The target is a STAS/SEC14 domain-containing protein from Cytophagales.

Target sequence: MATQELLSQPHLLISYDYENEWLYADWIGDQDLQSVQEGCEQLLEFLKAERCQKVLNDNSRVTSMWSDAAEWGGKVWFPAMAEGGLKYFAWVYSPNHYSRLSTDLMLGYTTSPIVATFDDIGTASAWLRQM

Starting nanobody sequence: EVQLVESGGGVVQPGGSLRLSCAASGFTFENLYMYWYRQAAGIERELIASISSEGYGAYVDSVKGRFTISRDNSENTMYLQMNSLRAEDTGLYYCAAVPRQGGVTLHQKYWGQGTLVTVSS

Predicted starting complex, target first:
């Protein structure tokens, strides 16, 4: 199993999985407009650098509302990711209620790429592998 | 298979109120994530509000404090209560739903046909 760490910050770990050929984003703790935008911009840069089509986005350790980033994420960032080659985005929900609402709100603004949400990483990984 | 029918649109004066309904069928209602959108002439469809399967609502800034999204699982219906209406609220209002089953949600929305709201003096 070949996995390479690309970013290690207190609020976000990003790695590339060479076996499955996807980026894994592990978001940690409280998030807000600034932290989401910074992490999303870095994920976009790594997507383009790896020429990657798949992202496994893990919010299972997110502990706050970040809905201030939802419109930007749906209208600016997701289109940029799709333009950069992203085809499939697997999103593992936080158990935190307000973080879940933030995810749903962002997806209300989003029209591309193909996004699926999950309650656990095992199911998300299995789905993404089949894509 | 999810079918959505909006109703309750009409003509109101500025400052008035209107309540929209979205009746859903073809899926277990409690497992629908639901949204309201609107589309003014010449503008793309825009999100207004979302409601979780548990009934928690979220709103875009332009309607916060004026609109309330709600759901009644016994009637298989979502609502949008619109107060303090303004001319810029005029448009075709759509409900949308994303079915959630088995811990997997593919975010492809099912759409109703829309109900027209006109705010004019």
């Amino acid at each position: 199993m070949a996995t390479q760490e690309l970013l290690s910050q207190p609020h976000l770990l990003i790695s590339y999985d060479y076996e499955n050929e996807w980026l894994y984003a592990d978001w940690i703790g409280d998030q807000d407009l600034q932290s989401v935008q910074e992490g999303c911009e870095q994920l976009l840069e790594f997507l383009k650098a790896e020429r990657c089509q798949k992202v496994l986005n893990d919010n299972s350790r997110v502990t706050s509302m970040w809905s201030d980033a939802a419109e930007w994420g749906g209208k600016v960032w997701f289109p940029a990711m799709a333009e950069g080659g992203l085809k499939y985005f697997a999103w593992v929900y936080s158990p935190n209620h307000y973080s879940r609402l933030s995810t749903d709100l962002m997806l209300g603004y989003t029209t591309s790429p193909i996004v699926a949400t999950f309650d656990d990483i095992g199911t998300a990984s299995a789905w993404l592998r089949q894509m | 298979e999810v079918q959505l029918v909006e109703s309750g649109g009409g003509v109101v004066q500025p400052g008035g109120s209107l309540r929209l309904s979205c009746a859903a069928s073809g899926f277990t209602f409690e497992n629908l994530y639901m949204y309201w959108y609107r589309q003014a002439a010449g503008i793309e469809r825009e999100l207004i509000a979302s409601i979780s399967s548990e009934g928690y609502g979220a709103y875009v800034d332009s309607v916060k404090g004026r609109f309330t999204i709600s759901r009644d699982n016994s009637e298989n219906t979502m609502y949008l209560q619109m107060n303090s209406l303004r001319a810029e609220d005029t448009g075709l209002y759509y409900c949308a739903a994303v079915p959630r089953q088995g811990g997997v949600t593919l975010h492809q929305k099912y759409w109703g046909q829309g109900t027209l709201v006109t705010v004019s003096s």

All structures and binding outcomes here are computed predictions, and none has been measured in an experiment.

The first trial changes the binder's Gln101 to Val, with residues numbered sequentially along each chain. Gln101 lies in CDR3 and makes no lasting contact with the target. The mutation is predicted to be advantageous, and the variant becomes the baseline, the best design so far and the one on which the next trial builds. Valine makes no lasting contact either, so the interface offers no explanation for the gain.

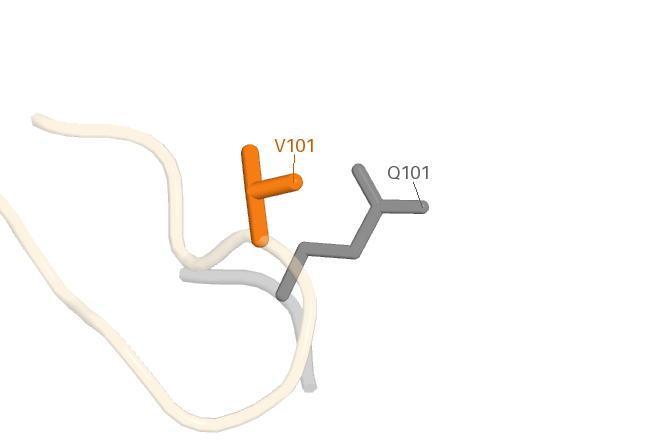
Gln101 to Val, with the old side chain in gray and the new one in orange; target residues, blue in close-ups, are too distant to appear here. These views use one predicted model apiece and draw its polar contacts as dashes; the discussion ignores those that don't recur across predictions.

The second trial changes Ser53 to Phe in CDR2, where the serine has no regular partner on the target. Predicted binding stays about the same, so the baseline keeps serine. The phenylalanine ring finds no partner, and a salt bridge between the binder's Arg100 and the target's Asp119 disappears at no evident cost. Added hydrophobic surface generally needs something to rest against before it contributes.

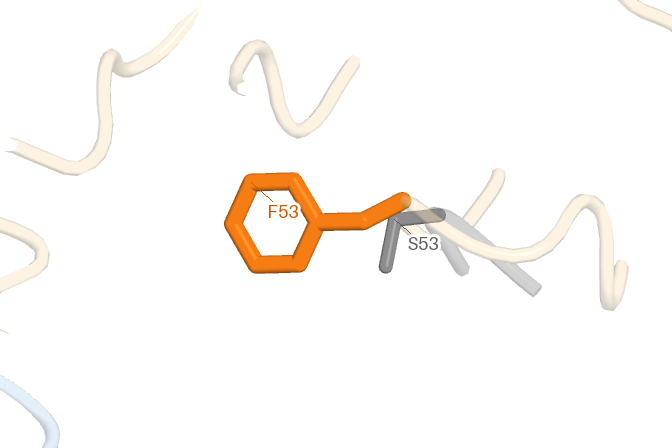
Ser53 to Phe, with no target residue near enough to be drawn.

In the third trial, the mutation is His107 to Ala in CDR3. The histidine rests against the target's Leu107 and Thr117 and hydrogen bonds to that threonine, while its backbone pairs with the backbone of the target's Val115. The calculation strongly disfavors the change, and histidine stays. The variant cannot be placed on the target with confidence, so its contacts are unknown. A methyl group probably cannot replace the packing and polar contact of the ring.

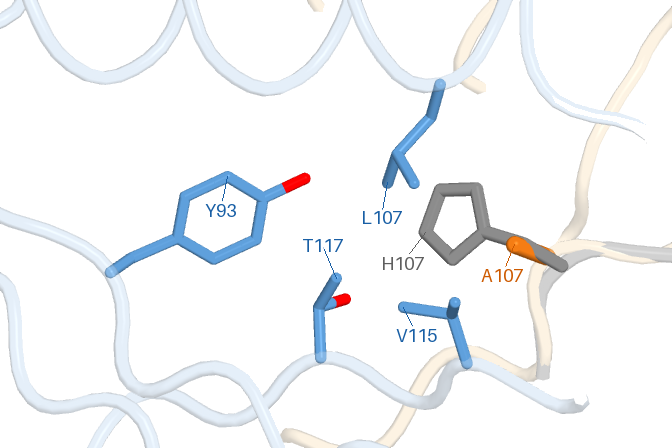
His107 to Ala, shown with the target's Tyr93, Leu107, Val115 and Thr117.

The fourth trial takes Tyr56 to Glu in CDR2, where the tyrosine lies against the target's helical residues His97 and Leu101. The result is a large predicted loss, and the mutation is dropped. Glutamate still touches His97 but no longer Leu101. A flexible, charged side chain is likely a poor substitute for an aromatic ring over this partly nonpolar surface.

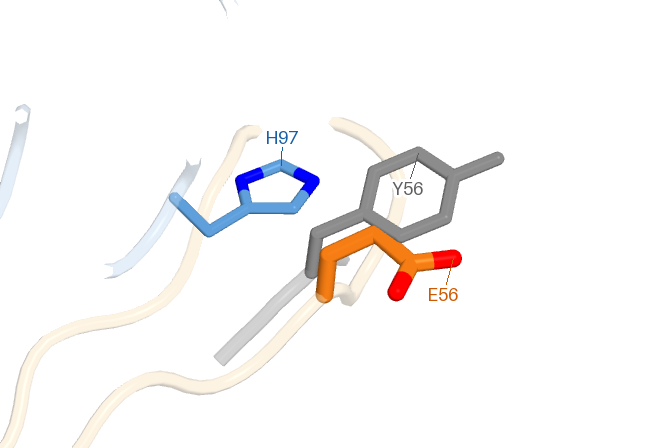
Tyr56 to Glu beside the target's His97, with the old binder laid onto the new pose.

The fifth trial changes Leu106 to Arg in CDR3. This leucine only grazes the target's Ile114, Val115, Ala116 and Trp127. The mutation is expected to hurt badly and is not kept. No reliable bound arrangement emerges for the variant, but those target residues are all hydrophobic and probably accommodate a long, charged side chain poorly. Even a lightly engaged position can restrict what chemistry fits.

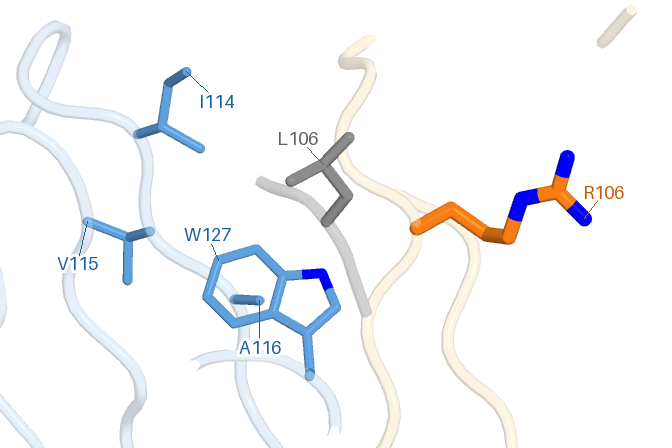
Leu106 to Arg near the target's Ile114, Val115, Ala116 and Trp127, with the variant laid onto the earlier design's pose.

The sixth trial moves to CDR1 and changes Tyr33 to Leu. In the baseline, the tyrosine sits against the target's Asp104. This mutation is predicted to strengthen binding greatly, and it joins Val101 in the new baseline. Leucine touches the same aspartate, and elsewhere the binder's Lys109 gains contact with the target's Gly108. The smaller side chain may let the binder settle more comfortably against the helix, although so modest a change in contacts only partly explains so large a gain.

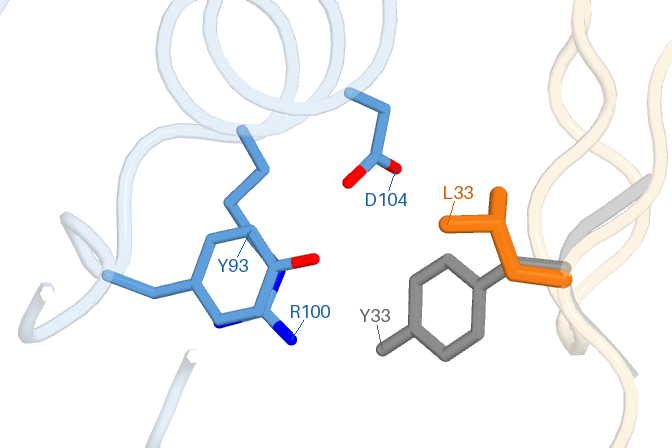
Tyr33 to Leu, shown with the target's Tyr93, Arg100 and Asp104.

The seventh trial changes Thr105 to Leu in CDR3, at a residue whose backbone hydrogen bonds to the backbone of Thr117 in a target strand. The change is predicted to be severely damaging, so threonine remains. Leucine contacts the target's Leu107 and Thr117, but the backbone bond is gone. The binder's His107 also loses its packing against the target's Ala116 and Thr117 and its hydrogen bond to the latter. The loss probably reflects this disturbed pairing between loop and strand more than the chemistry of leucine itself.

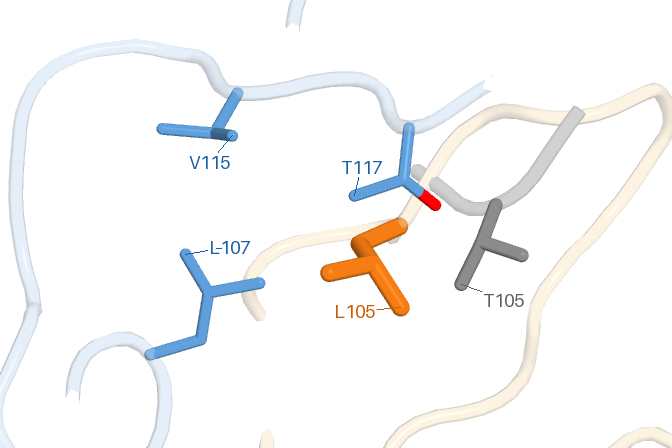
Thr105 to Leu, shown with the target's Leu107, Val115 and Thr117.

In the eighth trial, the mutation is Ser52 to Asp in CDR2, where the serine just brushes the target's Asp104. The calculation favors it, and the baseline now carries Leu33, Asp52 and Val101. The new aspartate sits close to the target's Asp104, and the binder's Lys109 loses its contact with the target's Gly108. Two nearby negative charges would ordinarily repel, so these contacts do not account for the improvement.

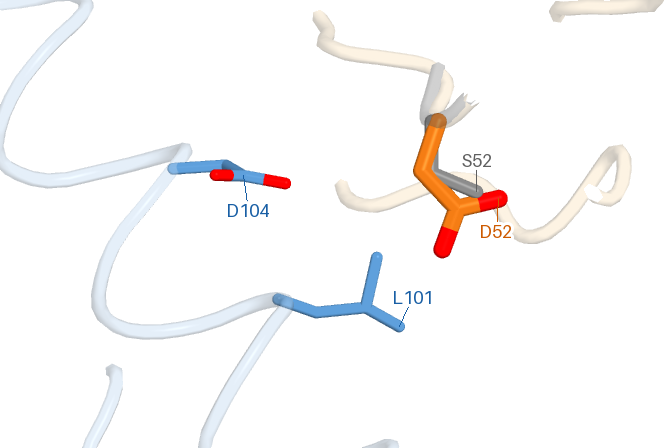
Ser52 to Asp, shown with the target's Leu101 and Asp104.

The ninth trial repeats Tyr56 to Glu on this updated baseline, in which the tyrosine still covers the target's His97 and Leu101. Binding is again predicted to weaken sharply, and tyrosine is retained. This time glutamate reaches both target residues, while the binder's Tyr35 stops packing against the target's Asp104. Touching the same neighbors appears to be insufficient, probably because a carboxylate lacks the broad, nonpolar face of a ring.

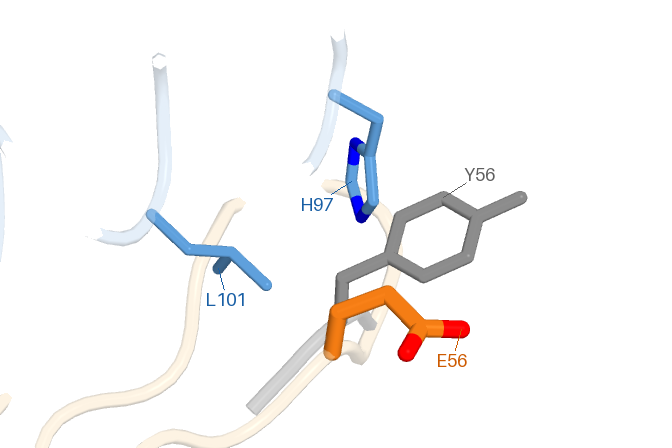
Tyr56 to Glu, shown with the target's His97 and Leu101.

The tenth trial changes Thr105 to Ala, trimming the CDR3 residue that pairs through its backbone with the target's Thr117. The mutation is predicted to be tolerated, with no gain to carry forward. Alanine preserves the backbone hydrogen bond. This suggests that the position contributes mainly through its main chain and that the threonine hydroxyl is dispensable.

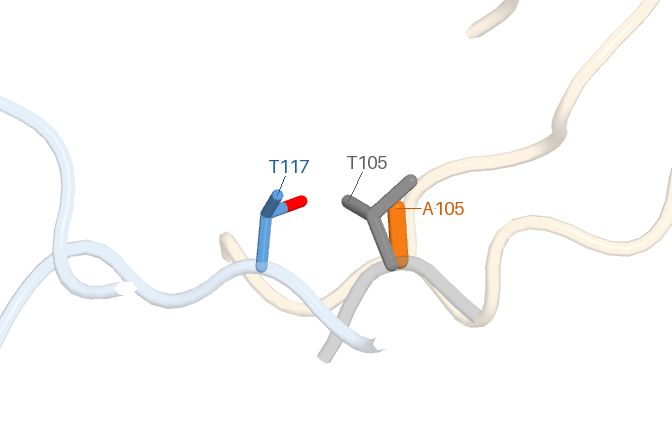
Thr105 to Ala beside the target's Thr117.

The eleventh trial takes Arg100 to His in CDR3, where the arginine forms a salt bridge with Asp119 in a target loop. The calculation sees little difference, and the baseline stands. Histidine loses the bridge and makes no persistent contact in its place. As in the second trial, this charge pair seems to add little, perhaps because water competes well for both partners.

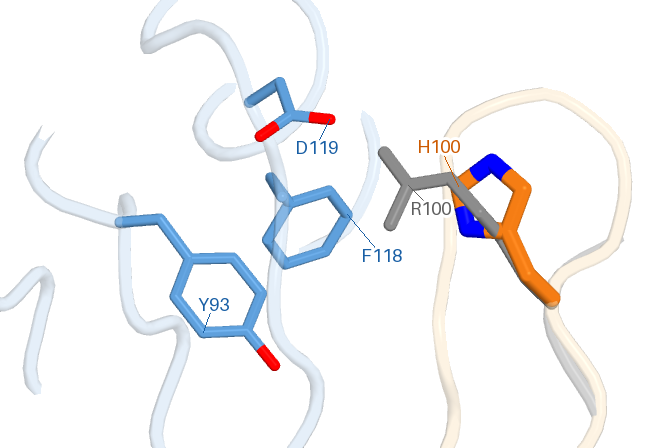
Arg100 to His, shown with the target's Tyr93, Phe118 and Asp119.

The twelfth trial changes Lys109 to Val in CDR3. The lysine hydrogen bonds to the backbone of the target's Leu107. The mutation is expected to hurt and is set aside. Valine has no stable target contact, and the surrounding loop rearranges. The binder's His107 now bonds to the backbone of the target's Leu107 but gives up its contacts with Ala116 and Thr117, while the binder's Thr105 gains a hydrogen bond to that same target threonine. These replacements apparently do not make up for the original network.

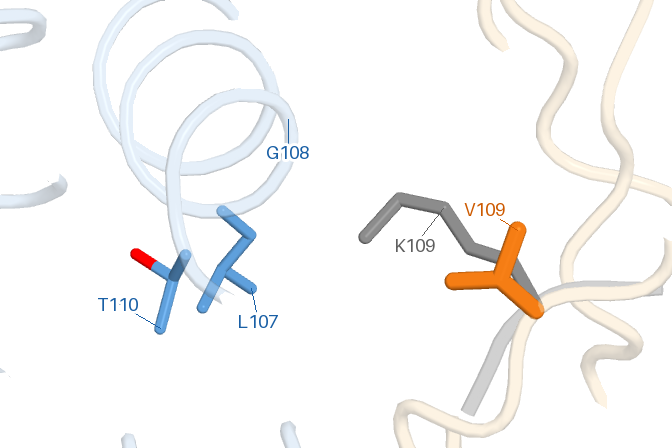
Lys109 to Val, shown with the target's Leu107, Gly108 and Thr110.

The thirteenth trial returns to Thr105 to Leu, now in a binder that carries Asp52. The threonine again starts out paired by its backbone with the target's Thr117. Predicted binding is essentially unchanged, and the mutation is not adopted. Here leucine keeps the backbone bond and leans against the target's Tyr93. Taken with the seventh and tenth trials, this suggests that the side chain can vary as long as the pairing survives. The contacts do not reveal why leucine preserves it on one baseline and not the other.

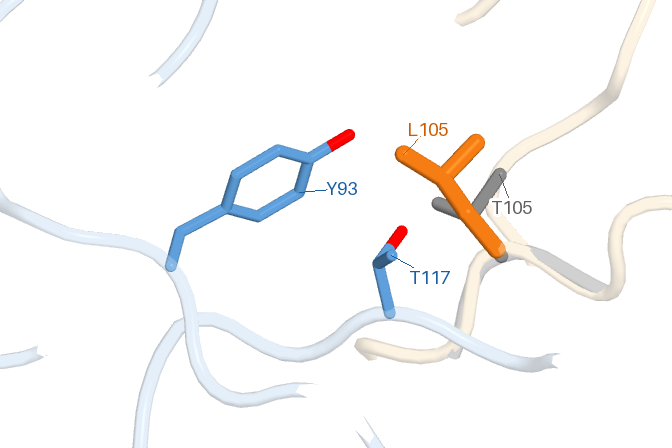
Thr105 to Leu, shown with the target's Tyr93 and Thr117.

In the fourteenth trial, the mutation is Tyr56 to Trp, at the CDR2 position facing the target's His97 and Leu101. It comes out as neutral in the calculation, so tyrosine stays. Tryptophan lies against both residues and adds a hydrogen bond to His97, with no net benefit. The contrast with glutamate suggests that a broad aromatic surface is what counts here, and either ring supplies it.

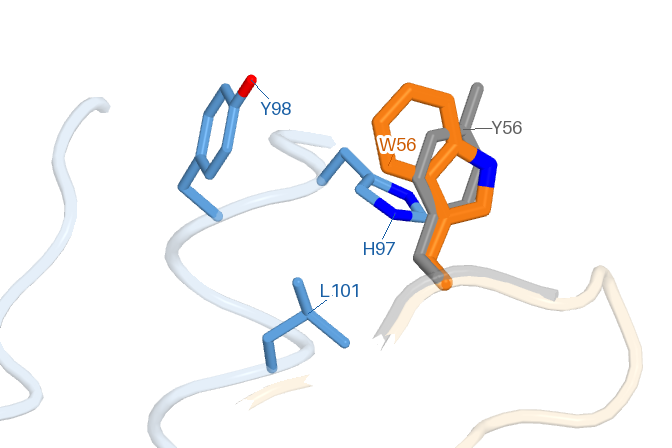
Tyr56 to Trp, shown with the target's His97, Tyr98 and Leu101.

The fifteenth trial changes Leu106 to Ile in CDR3, where leucine makes glancing contact with the target's Ile114, Val115, Ala116 and Trp127. There is neither a predicted gain nor a predicted loss, and the baseline keeps leucine. Isoleucine settles against Trp127. Unlike arginine, it preserves the size and nonpolar character of the original residue, which is probably why this patch accepts it.

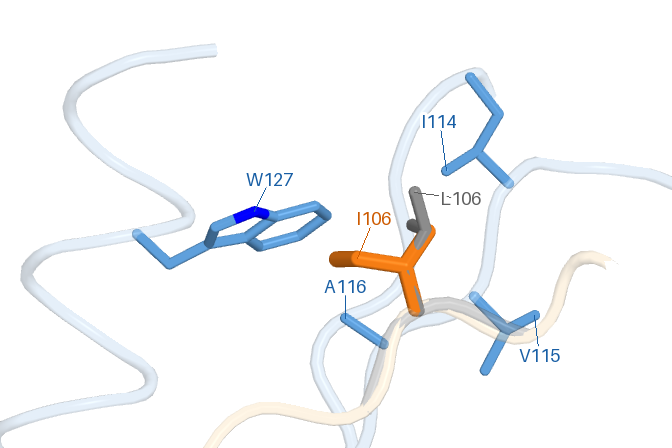
Leu106 to Ile, shown with the target's Ile114, Val115, Ala116 and Trp127.

The sixteenth trial changes His107 to Gln in CDR3. In this baseline, the histidine nestles against the target's Leu107, Val115, Ala116 and Thr117, with a backbone bond to Val115 and a hydrogen bond to Thr117. The mutation is predicted to weaken binding and is discarded. Glutamine keeps the backbone bond and the packing against Leu107 and Val115, but loses Ala116 and Thr117. The binder's Thr105 picks up a hydrogen bond to the target's Thr117 instead. Glutamine seems to fill part of the ring's role, which would explain why it fares less badly than alanine.

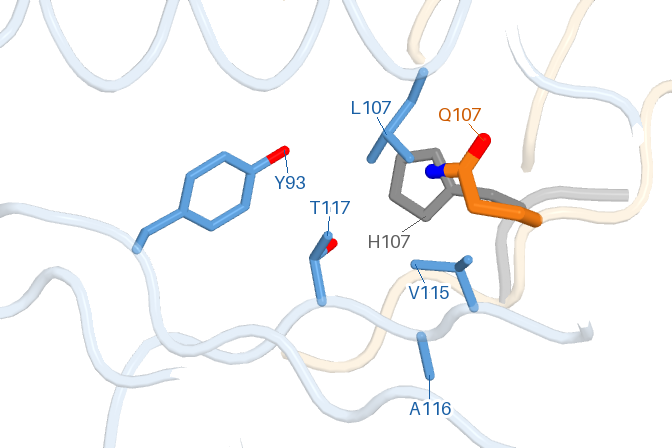
His107 to Gln, shown with the target's Tyr93, Leu107, Val115, Ala116 and Thr117.

The best design of the series combines Tyr33 to Leu, Ser52 to Asp and Gln101 to Val. The calculation strongly favors it over the starting nanobody, and its interface is modelled with confidence.

Final nanobody sequence: EVQLVESGGGVVQPGGSLRLSCAASGFTFENLLMYWYRQAAGIERELIASIDSEGYGAYVDSVKGRFTISRDNSENTMYLQMNSLRAEDTGLYYCAAVPRVGGVTLHQKYWGQGTLVTVSS

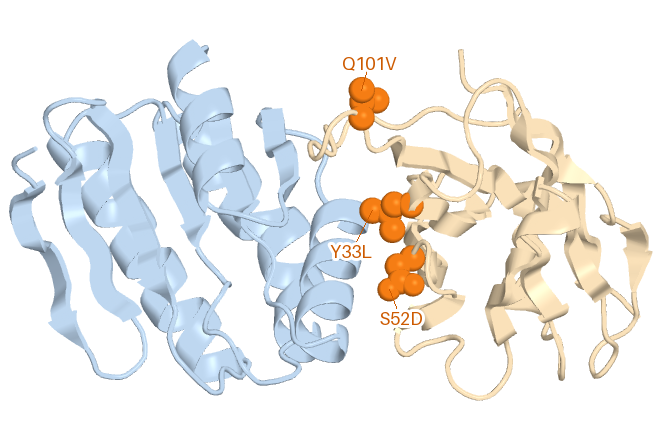
The whole final complex, with the target in pale blue, the binder in pale orange and the side chains that differ from the start as orange spheres.

Against this target, the predictions favor a binder whose CDR3 runs along the target's strand, with binder positions 105 and 107 making backbone hydrogen bonds to Thr117 and Val115. In that loop, histidine is preferred at 107, a nonpolar residue such as leucine or isoleucine at 106, and lysine over valine at 109. Position 105 accepts threonine or alanine, whereas leucine risks disrupting the pairing. The salt bridge from the binder's Arg100 appears optional.

On the target's helical surface, the predictions favor an aromatic ring at binder position 56 and leucine over tyrosine at 33. The binder's Tyr35 and Tyr37 hydrogen bond to the helix backbone, and its Leu47 rests on the target's Leu105, Gly108 and Tyr109, though no trial tests their importance. Asp52 and Val101 in the binder are also favored, for reasons the contacts leave open. The changes to avoid are glutamate at 56, arginine at 106, alanine or glutamine at 107, and those that pull the binder's His107 away from the target's strand.